# Mutating an antibody Fv against a YlbF family regulator

The target was a YlbF family regulator from a Bacillota bacterium: MSVKEKAKDLALSIKESEEFRNLKSAEARLSLDPGAQDLLLELKQKQHRILLAQQTGQQIQEAEIKAIEQLQTQLKLNTTLQALQKAQGELEKLMQEVNETIARELAQ

The starting Fv, with heavy chain (HC) and light chain (LC) each numbered sequentially: VH: QVQLQESGPGLVKPSETLSLTCSISGVSVSSSQWSWIRQSPGKGLEWIGYIYGGGNANYNPSLKSRLTISVDTSKNQFSLKITSVTAADTAVYYCASDRPLLLNTLAYWGQGTPVTVSS VL: EIVLTQSPATLSVSPGGRASLSCRASQSVYFFLSWYQQKPGQAPRLVIYGSSDLATDISPRFSGSRSGTDFNLTISRMQSGDFAVYFCQQIYKLPRTFGQGTKLEIK

Backbone model:
Amino acid sequence: MSVKEKAKDLALSIKESEEFRNLKSAEARLSLDPGAQDLLLELKQKQHRILLAQQTGQQIQEAEIKAIEQLQTQLKLNTTLQALQKAQGELEKLMQEVNETIARELAQ
Amino acid sequence: QVQLQESGPGLVKPSETLSLTCSISGVSVSSSQWSWIRQSPGKGLEWIGYIYGGGNANYNPSLKSRLTISVDTSKNQFSLKITSVTAADTAVYYCASDRPLLLNTLAYWGQGTPVTVSS
Amino acid sequence: EIVLTQSPATLSVSPGGRASLSCRASQSVYFFLSWYQQKPGQAPRLVIYGSSDLATDISPRFSGSRSGTDFNLTISRMQSGDFAVYFCQQIYKLPRTFGQGTKLEIK
Repeated sequence: MSVKEKAKDLALSIKESEEFRNLKSAEARLSLDPGAQDLLLELKQKQHRILLAQQTGQQIQEAEIKAIEQLQTQLKLNTTLQALQKAQGELEKLMQEVNETIARELAQ
Repeated sequence: QVQLQESGPGLVKPSETLSLTCSISGVSVSSSQWSWIRQSPGKGLEWIGYIYGGGNANYNPSLKSRLTISVDTSKNQFSLKITSVTAADTAVYYCASDRPLLLNTLAYWGQGTPVTVSS
Repeated sequence: EIVLTQSPATLSVSPGGRASLSCRASQSVYFFLSWYQQKPGQAPRLVIYGSSDLATDISPRFSGSRSGTDFNLTISRMQSGDFAVYFCQQIYKLPRTFGQGTKLEIK
């Protein structure tokens, strides 16, 4: 069996993992949750304004910092976004473990 | 899910240009902020710069005159060039991305690629 | 630029013990401070963001705190996987900067 064929089998195994299924489920849940979508968009917009202020040397207003803090609290209470964040992190951890295993075996 | 992988030559001669590419999968390069970070025994972790996918780059002032960070949307990649390299540019180079839900901290990292500047 | 000074440079802790790592910012960064764990041969991994919030899939044995410009990472009941180098980072002002690291090693 070729290296490419083994890599395809690995990808299929990843797709069958709980981590991958949870990510797909969380993405589907987000696509059906306008409230969660609006919260995520608002966070991105506020963070973008902070980024622009940093790039132009403008003062970041303390009210904007507080607004981000309050919005983050709302995001942590949103179960759709929590599920997405958790699923993203778990799949990233799985992928890191796969990469580490490959690197370890190559170094033997 | 976002995956990042650095590529480029591991050995670069002094005074030449270091050139690295970060390949991105799972998301469009246009949709996020992308950073280059390097790590050396003498200086630890050093933020090099970032680019937002629309092409606005911001550079660490200590390196600014020698840096270019750019995006190739057709290949879903972003790149780093450092001109006139010296031994001080020897490091492991990482590409990384923020996540808005994590307050734009660097949640996604590539594996890192070692680069040595030597004759 | 904002300098982050970590202390101690090296901390020795017995398994099952408790570690406390310090990061001091040279000026206010509000809550825009994060902590990363790095094991040999690996990229850094996010542990704490927003000064005190656990990153995804990070054990609640990790906690972060802030008092003004002083930030702490505490790891309770140390396990073998916790022995690593830890870096703080600020993203409040450009250039984004890291602390020099604290090596947490087995006593």

All structures and binding outcomes here were predicted by computer rather than measured.

## CDR-H3 and the LC aromatics

The first step combined HC L101→A in CDR-H3 with LC Y49→P in the framework. The predicted consequence: greatly weakened binding. HC L101 had rested against target L40, L81 and Q85, while LC Y49 only grazed target Q72 and Q85. The variant could not be placed reliably on the target. Alanine may have left a hydrophobic patch uncovered, or proline may have distorted the backbone leading into CDR-L2.

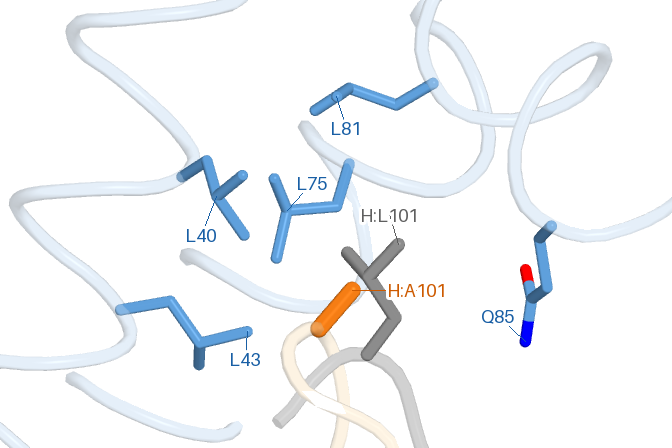
HC L101→A laid onto the earlier pose near target L40, L81 and Q85, with the old side chain gray, the new one orange and target residues blue. Throughout, dashed lines are the polar contacts of just the one model drawn; only those that persist from model to model count as bonds in the text.

What HC P100→R did, basically, was sharply reduce predicted binding. This CDR-H3 proline had only brushed target L43 and Q47, yet with arginine no convincing complex emerged. A long, charged side chain was perhaps hard to accommodate beside target L43.

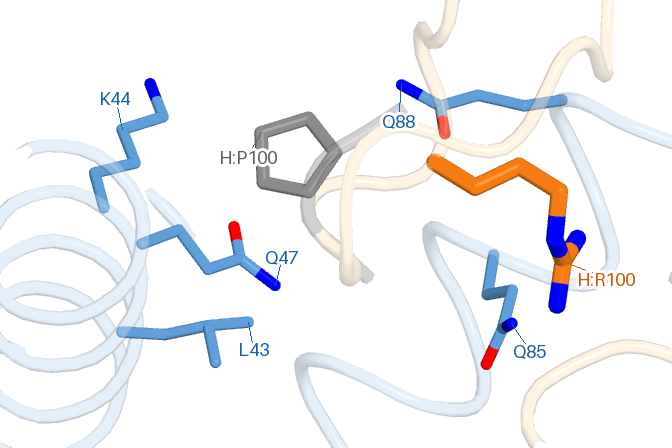
HC P100→R laid onto the earlier pose, near target L43, K44 and Q47.

HC R99→H in CDR-H3 plus LC F31→Y in CDR-L1 likely disfavored complex formation in the model. HC R99 had lightly touched target Q85, Q88 and G89, and histidine kept only the touch on Q85. LC F31 had lain against target I65, I68 and E69. Tyrosine added hydrogen bonds to the backbone of I65 and E69 but lost I68. Trading hydrophobic packing for a hydroxyl that must shed water may have been a poor bargain, though the histidine could also have contributed.

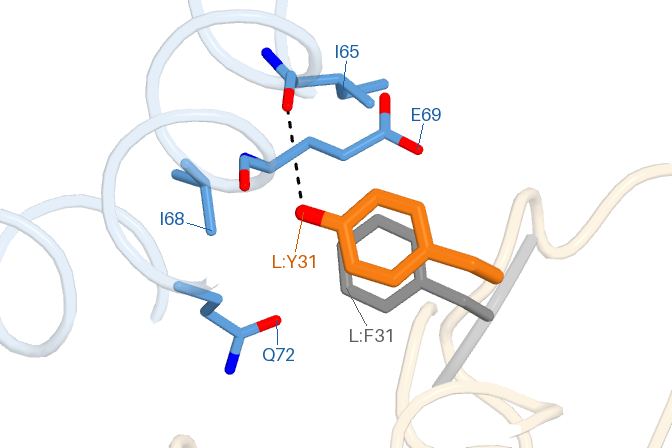
LC F31→Y beside target I65, I68, E69 and Q72.

The modelled affinity of the variant with LC F31→W and LC Y92→Q, set against the starting design, came out far behind. LC Y92 in CDR-L3 had covered target I60 and hydrogen-bonded to target Q54 through its own backbone. No dependable binding mode remained. Tryptophan may have been too bulky for the surface at target I65 and I68, or glutamine a poor substitute for a ring.

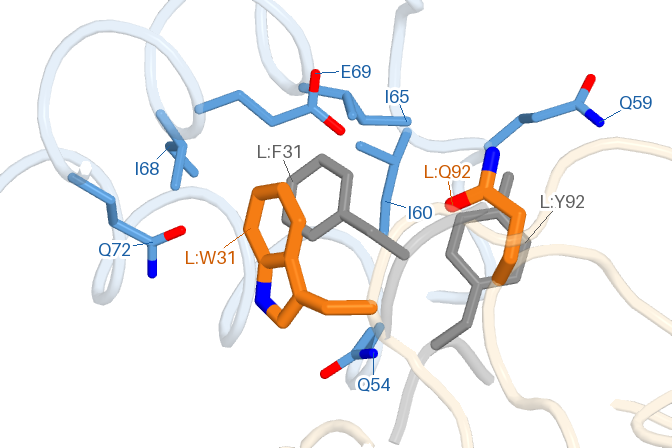
LC F31→W and LC Y92→Q with target Q54, I60, I65, I68 and E69.

Here was the call for HC N104→L in CDR-H3: predicted binding was up. Asparagine had contacted only target Q47, whereas leucine kept Q47 and also reached I50 and L51. The two side chains are similar in size, so the gain plausibly came from replacing a polar amide with hydrocarbon beside a greasy stretch of helix. This single mutation was carried forward in the best design so far.

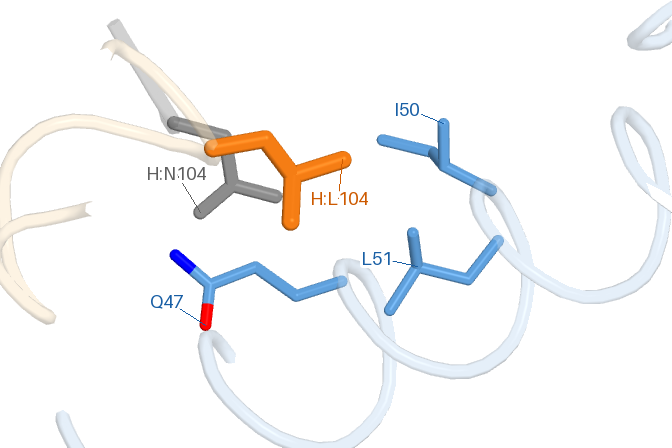
HC N104→L beside target Q47, I50 and L51.

## CDR-H3 and the CDR2 loops

The next step paired HC R99→G with LC T56→S in CDR-L2. The computed consequence: roughly preserved binding. In the best design so far, HC R99 leaned on target Q88 and formed a salt bridge with target E92, and glycine gave up both. LC S56 kept the hydrogen bond to the backbone of target Q85, but its packing moved from K86 and G89 to Q85. Elsewhere, HC L103 shifted from target I68 to L43, and LC D57 picked up target G89. The salt bridge seemed dispensable, unless these shifts compensated. Neither mutation was kept.

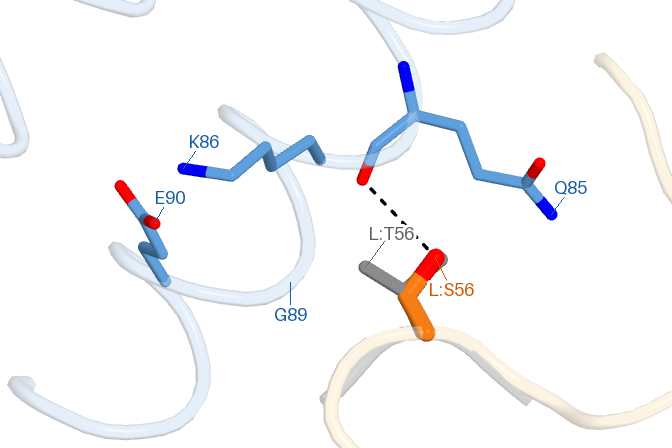
LC T56→S near target Q85, K86, G89 and E90.

What HC Y52→D in CDR-H2 and HC P100→L did together was leave predicted binding about as it was. Aspartate lost the tyrosine's contact with target L51, while leucine reached target L40, L43 and K44, where proline had made no lasting contact. HC Y50 also traded target L51 for a hydrogen bond to Q55, and LC D57 again met target G89. A gain on one hydrophobic patch may have cancelled a loss on another. The pair was dropped, but it suggested that the earlier trouble at HC 100 owed more to adding arginine than to losing proline.

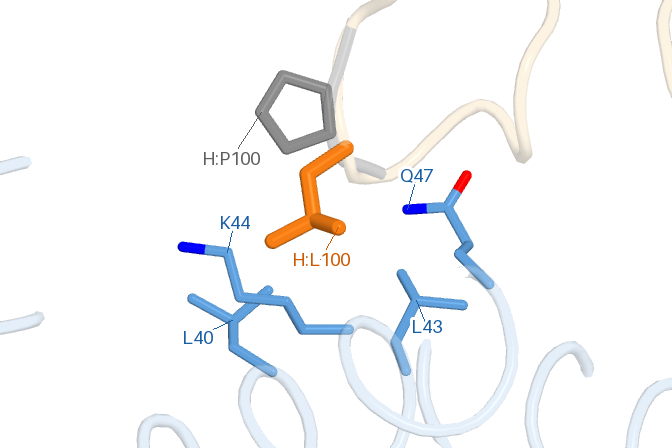
HC P100→L near target L40, L43, K44 and Q47.

HC R99→K with HC L101→M likely favored complex formation, according to the prediction. Lysine retained both the contact with target Q88 and the salt bridge to E92. Leucine had been touching target L40 and Q85 in the best design so far, and methionine added L43 and L81, perhaps because its flexible, unbranched chain fitted between the target's leucines. HC Y108 also gained a hydrogen bond to target E92, and LC D57 a contact with target G89. Neither mutation was tested alone, so the credit stayed with the pair, and both joined the best design so far.

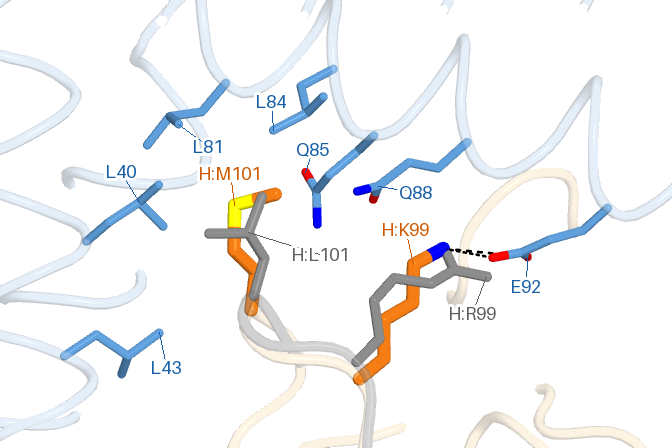
HC L101→M and HC R99→K with target L40, L43, L81, Q85, Q88 and E92.

## Around target L51, Q54 and K76

With HC L104→T and LC Y92→H, the expected affinity came out far behind that of the best design so far. HC L104 had covered target Q47, I50 and L51, and LC Y92 had engaged target Q54 and I60. The variant had no trustworthy docked arrangement. Threonine is shorter and more polar than leucine, so it may have undone the earlier gain at HC 104, although histidine might also have covered target I60 poorly.

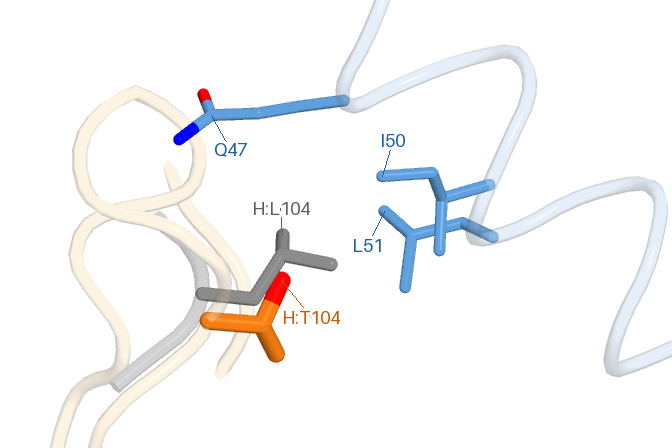
HC L104→T laid onto the earlier pose, beside target Q47, I50 and L51.

The call for LC D53→N in CDR-L2 plus LC Y92→F: predicted binding was essentially flat. Asparagine stayed against target K76, with a hydrogen bond replacing the salt bridge. LC F92 kept the backbone hydrogen bond to target Q54, and its packing moved from target I60 to I65. Neither the charge at LC 53 nor the hydroxyl at LC 92 appeared essential, and the best design so far stayed unchanged.

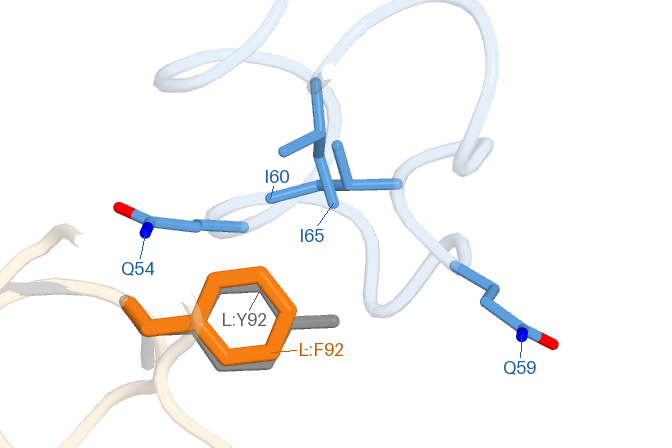
LC Y92→F near target Q54, Q59, I60 and I65.

The modelled consequence of HC Y50→T in CDR-H2 was weakened binding. Tyrosine had sat against target L51, whereas threonine made no persistent contact, and LC R96 lost its hydrogen bond to target Q54 as well. The larger side chain may have been supporting its neighbors across the HC and LC junction in addition to touching the target.

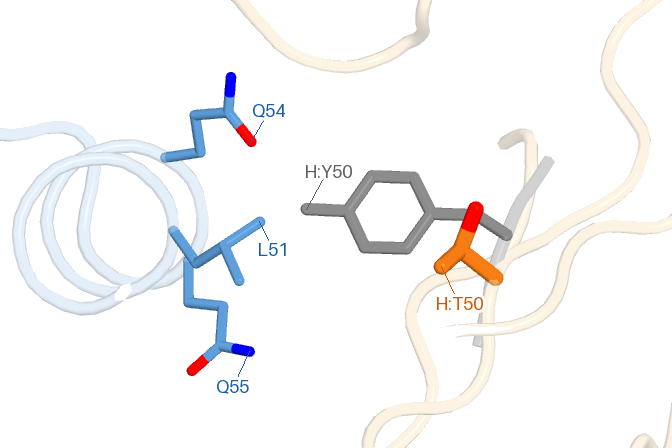
HC Y50→T near target L51, Q54 and Q55.

## The hydrophobic patches and their edges

What HC M101→F and LC D53→N did, basically, was leave computed binding where it stood. Phenylalanine kept target L40, L81 and Q85 and exchanged L43 for L84, while asparagine again hydrogen-bonded to target K76 in place of the salt bridge. This leucine-rich patch apparently accepted large hydrophobic side chains of different shapes. The pair was not adopted.

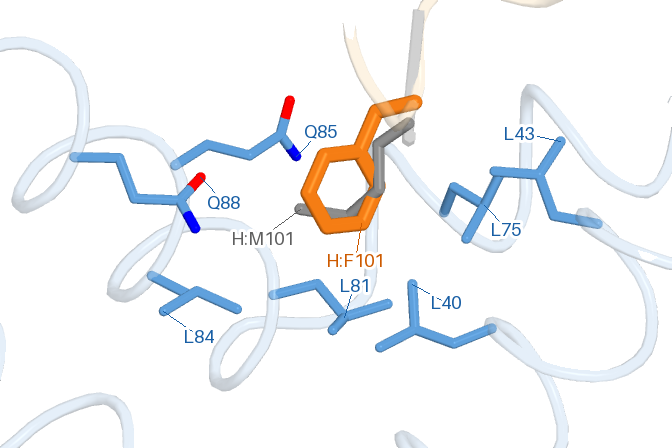
HC M101→F among target L40, L43, L81, L84 and Q85.

HC Y50→L with LC Y49→S likely left modelled complex formation about unaffected. The HC tyrosine had contacted target L51 and the LC tyrosine had skimmed target Q72 and K76, but neither replacement held a steady contact. Meanwhile, HC N58 gained a hydrogen bond to target Q55, HC L103 reached target Q47 and I50, and HC M101 lost target L43. The new contacts may have offset the losses, so direct contact from HC 50 to target L51 did not seem obligatory. These mutations were also left behind.

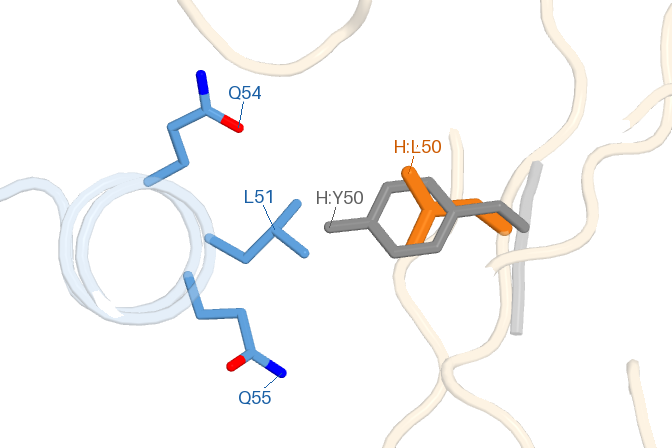
HC Y50→L near target L51, Q54 and Q55.

For LC F32→R in CDR-L1 with LC L94→N in CDR-L3, predicted affinity trailed the best design so far by a wide margin. LC F32 had bridged target I50 and I65, and LC L94 had rested on target Q54. The model found no credible placement for the variant. Burying a charge between isoleucines would be costly, but the polar replacement at LC 94 could have shared the blame.

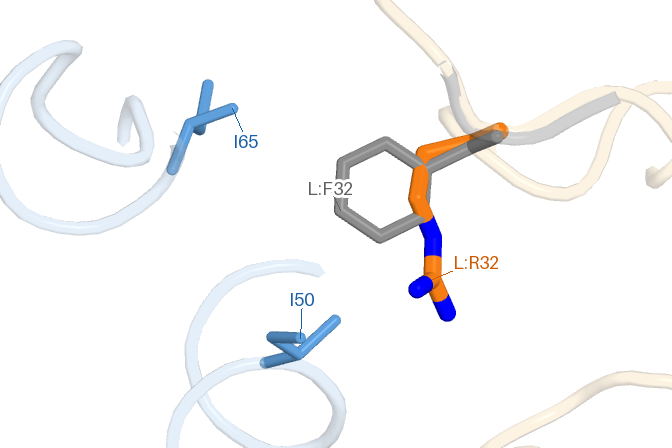
LC F32→R laid onto the earlier pose, beside target I50 and I65.

Here was the call for HC Y50→F with LC L94→F: expected binding was about flat. HC F50 held target L51 without the hydroxyl, and LC F94 kept target Q54 while adding Q55. However, HC M101 lost target L43 and HC L104 lost target L51, which may have balanced the extra contact. Neither mutation was carried forward.

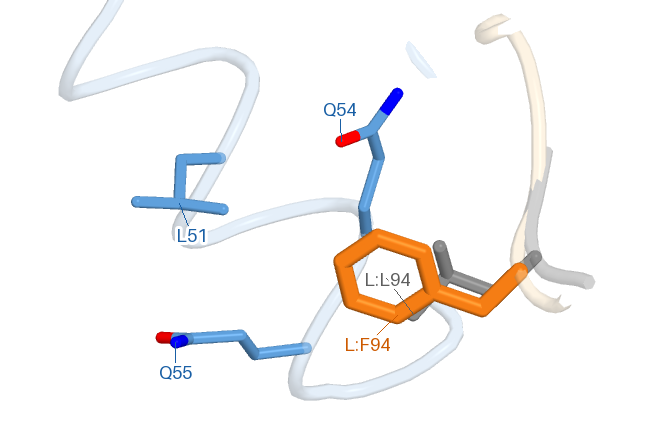
LC L94→F near target L51, Q54 and Q55.

## The interface as a whole

The overall best design carried HC R99→K, HC L101→M and HC N104→L. Its predicted binding was far better than that of the starting Fv, with moderate confidence in the modelled interface.

Its sequence: VH: QVQLQESGPGLVKPSETLSLTCSISGVSVSSSQWSWIRQSPGKGLEWIGYIYGGGNANYNPSLKSRLTISVDTSKNQFSLKITSVTAADTAVYYCASDKPMLLLTLAYWGQGTPVTVSS VL: EIVLTQSPATLSVSPGGRASLSCRASQSVYFFLSWYQQKPGQAPRLVIYGSSDLATDISPRFSGSRSGTDFNLTISRMQSGDFAVYFCQQIYKLPRTFGQGTKLEIK

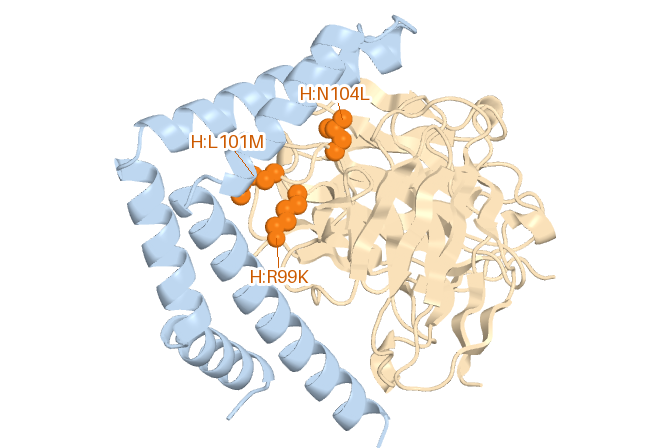
The whole final complex, with the target pale blue, the binder pale orange and the side chains that differ from the start as orange spheres.

The predictions favored hydrophobic coverage of the target's helices. The clearest case was leucine at HC 104, against target I50 and L51. HC 101 suited a large nonpolar side chain near target L40 and L81, with methionine and phenylalanine faring similarly. The best design also kept phenylalanines at LC 31 and LC 32 over target I50, I65 and I68. Tyrosine or phenylalanine served at LC 92, and a bulky, largely nonpolar residue at HC 50 and LC 94.

Polar contacts surrounded that packing, including hydrogen bonds from CDR-L3 to target Q54. The salt bridges from HC 99 to target E92 and from LC 53 to target K76 looked negotiable.

The predictions argued directly against arginine at HC 100 and threonine at HC 50. With less certainty, because the mutations came in pairs, they disfavored alanine at HC 101, proline at LC 49, histidine at HC 99, larger aromatics at LC 31, and more polar or charged replacements at HC 104, LC 32, LC 92 and LC 94.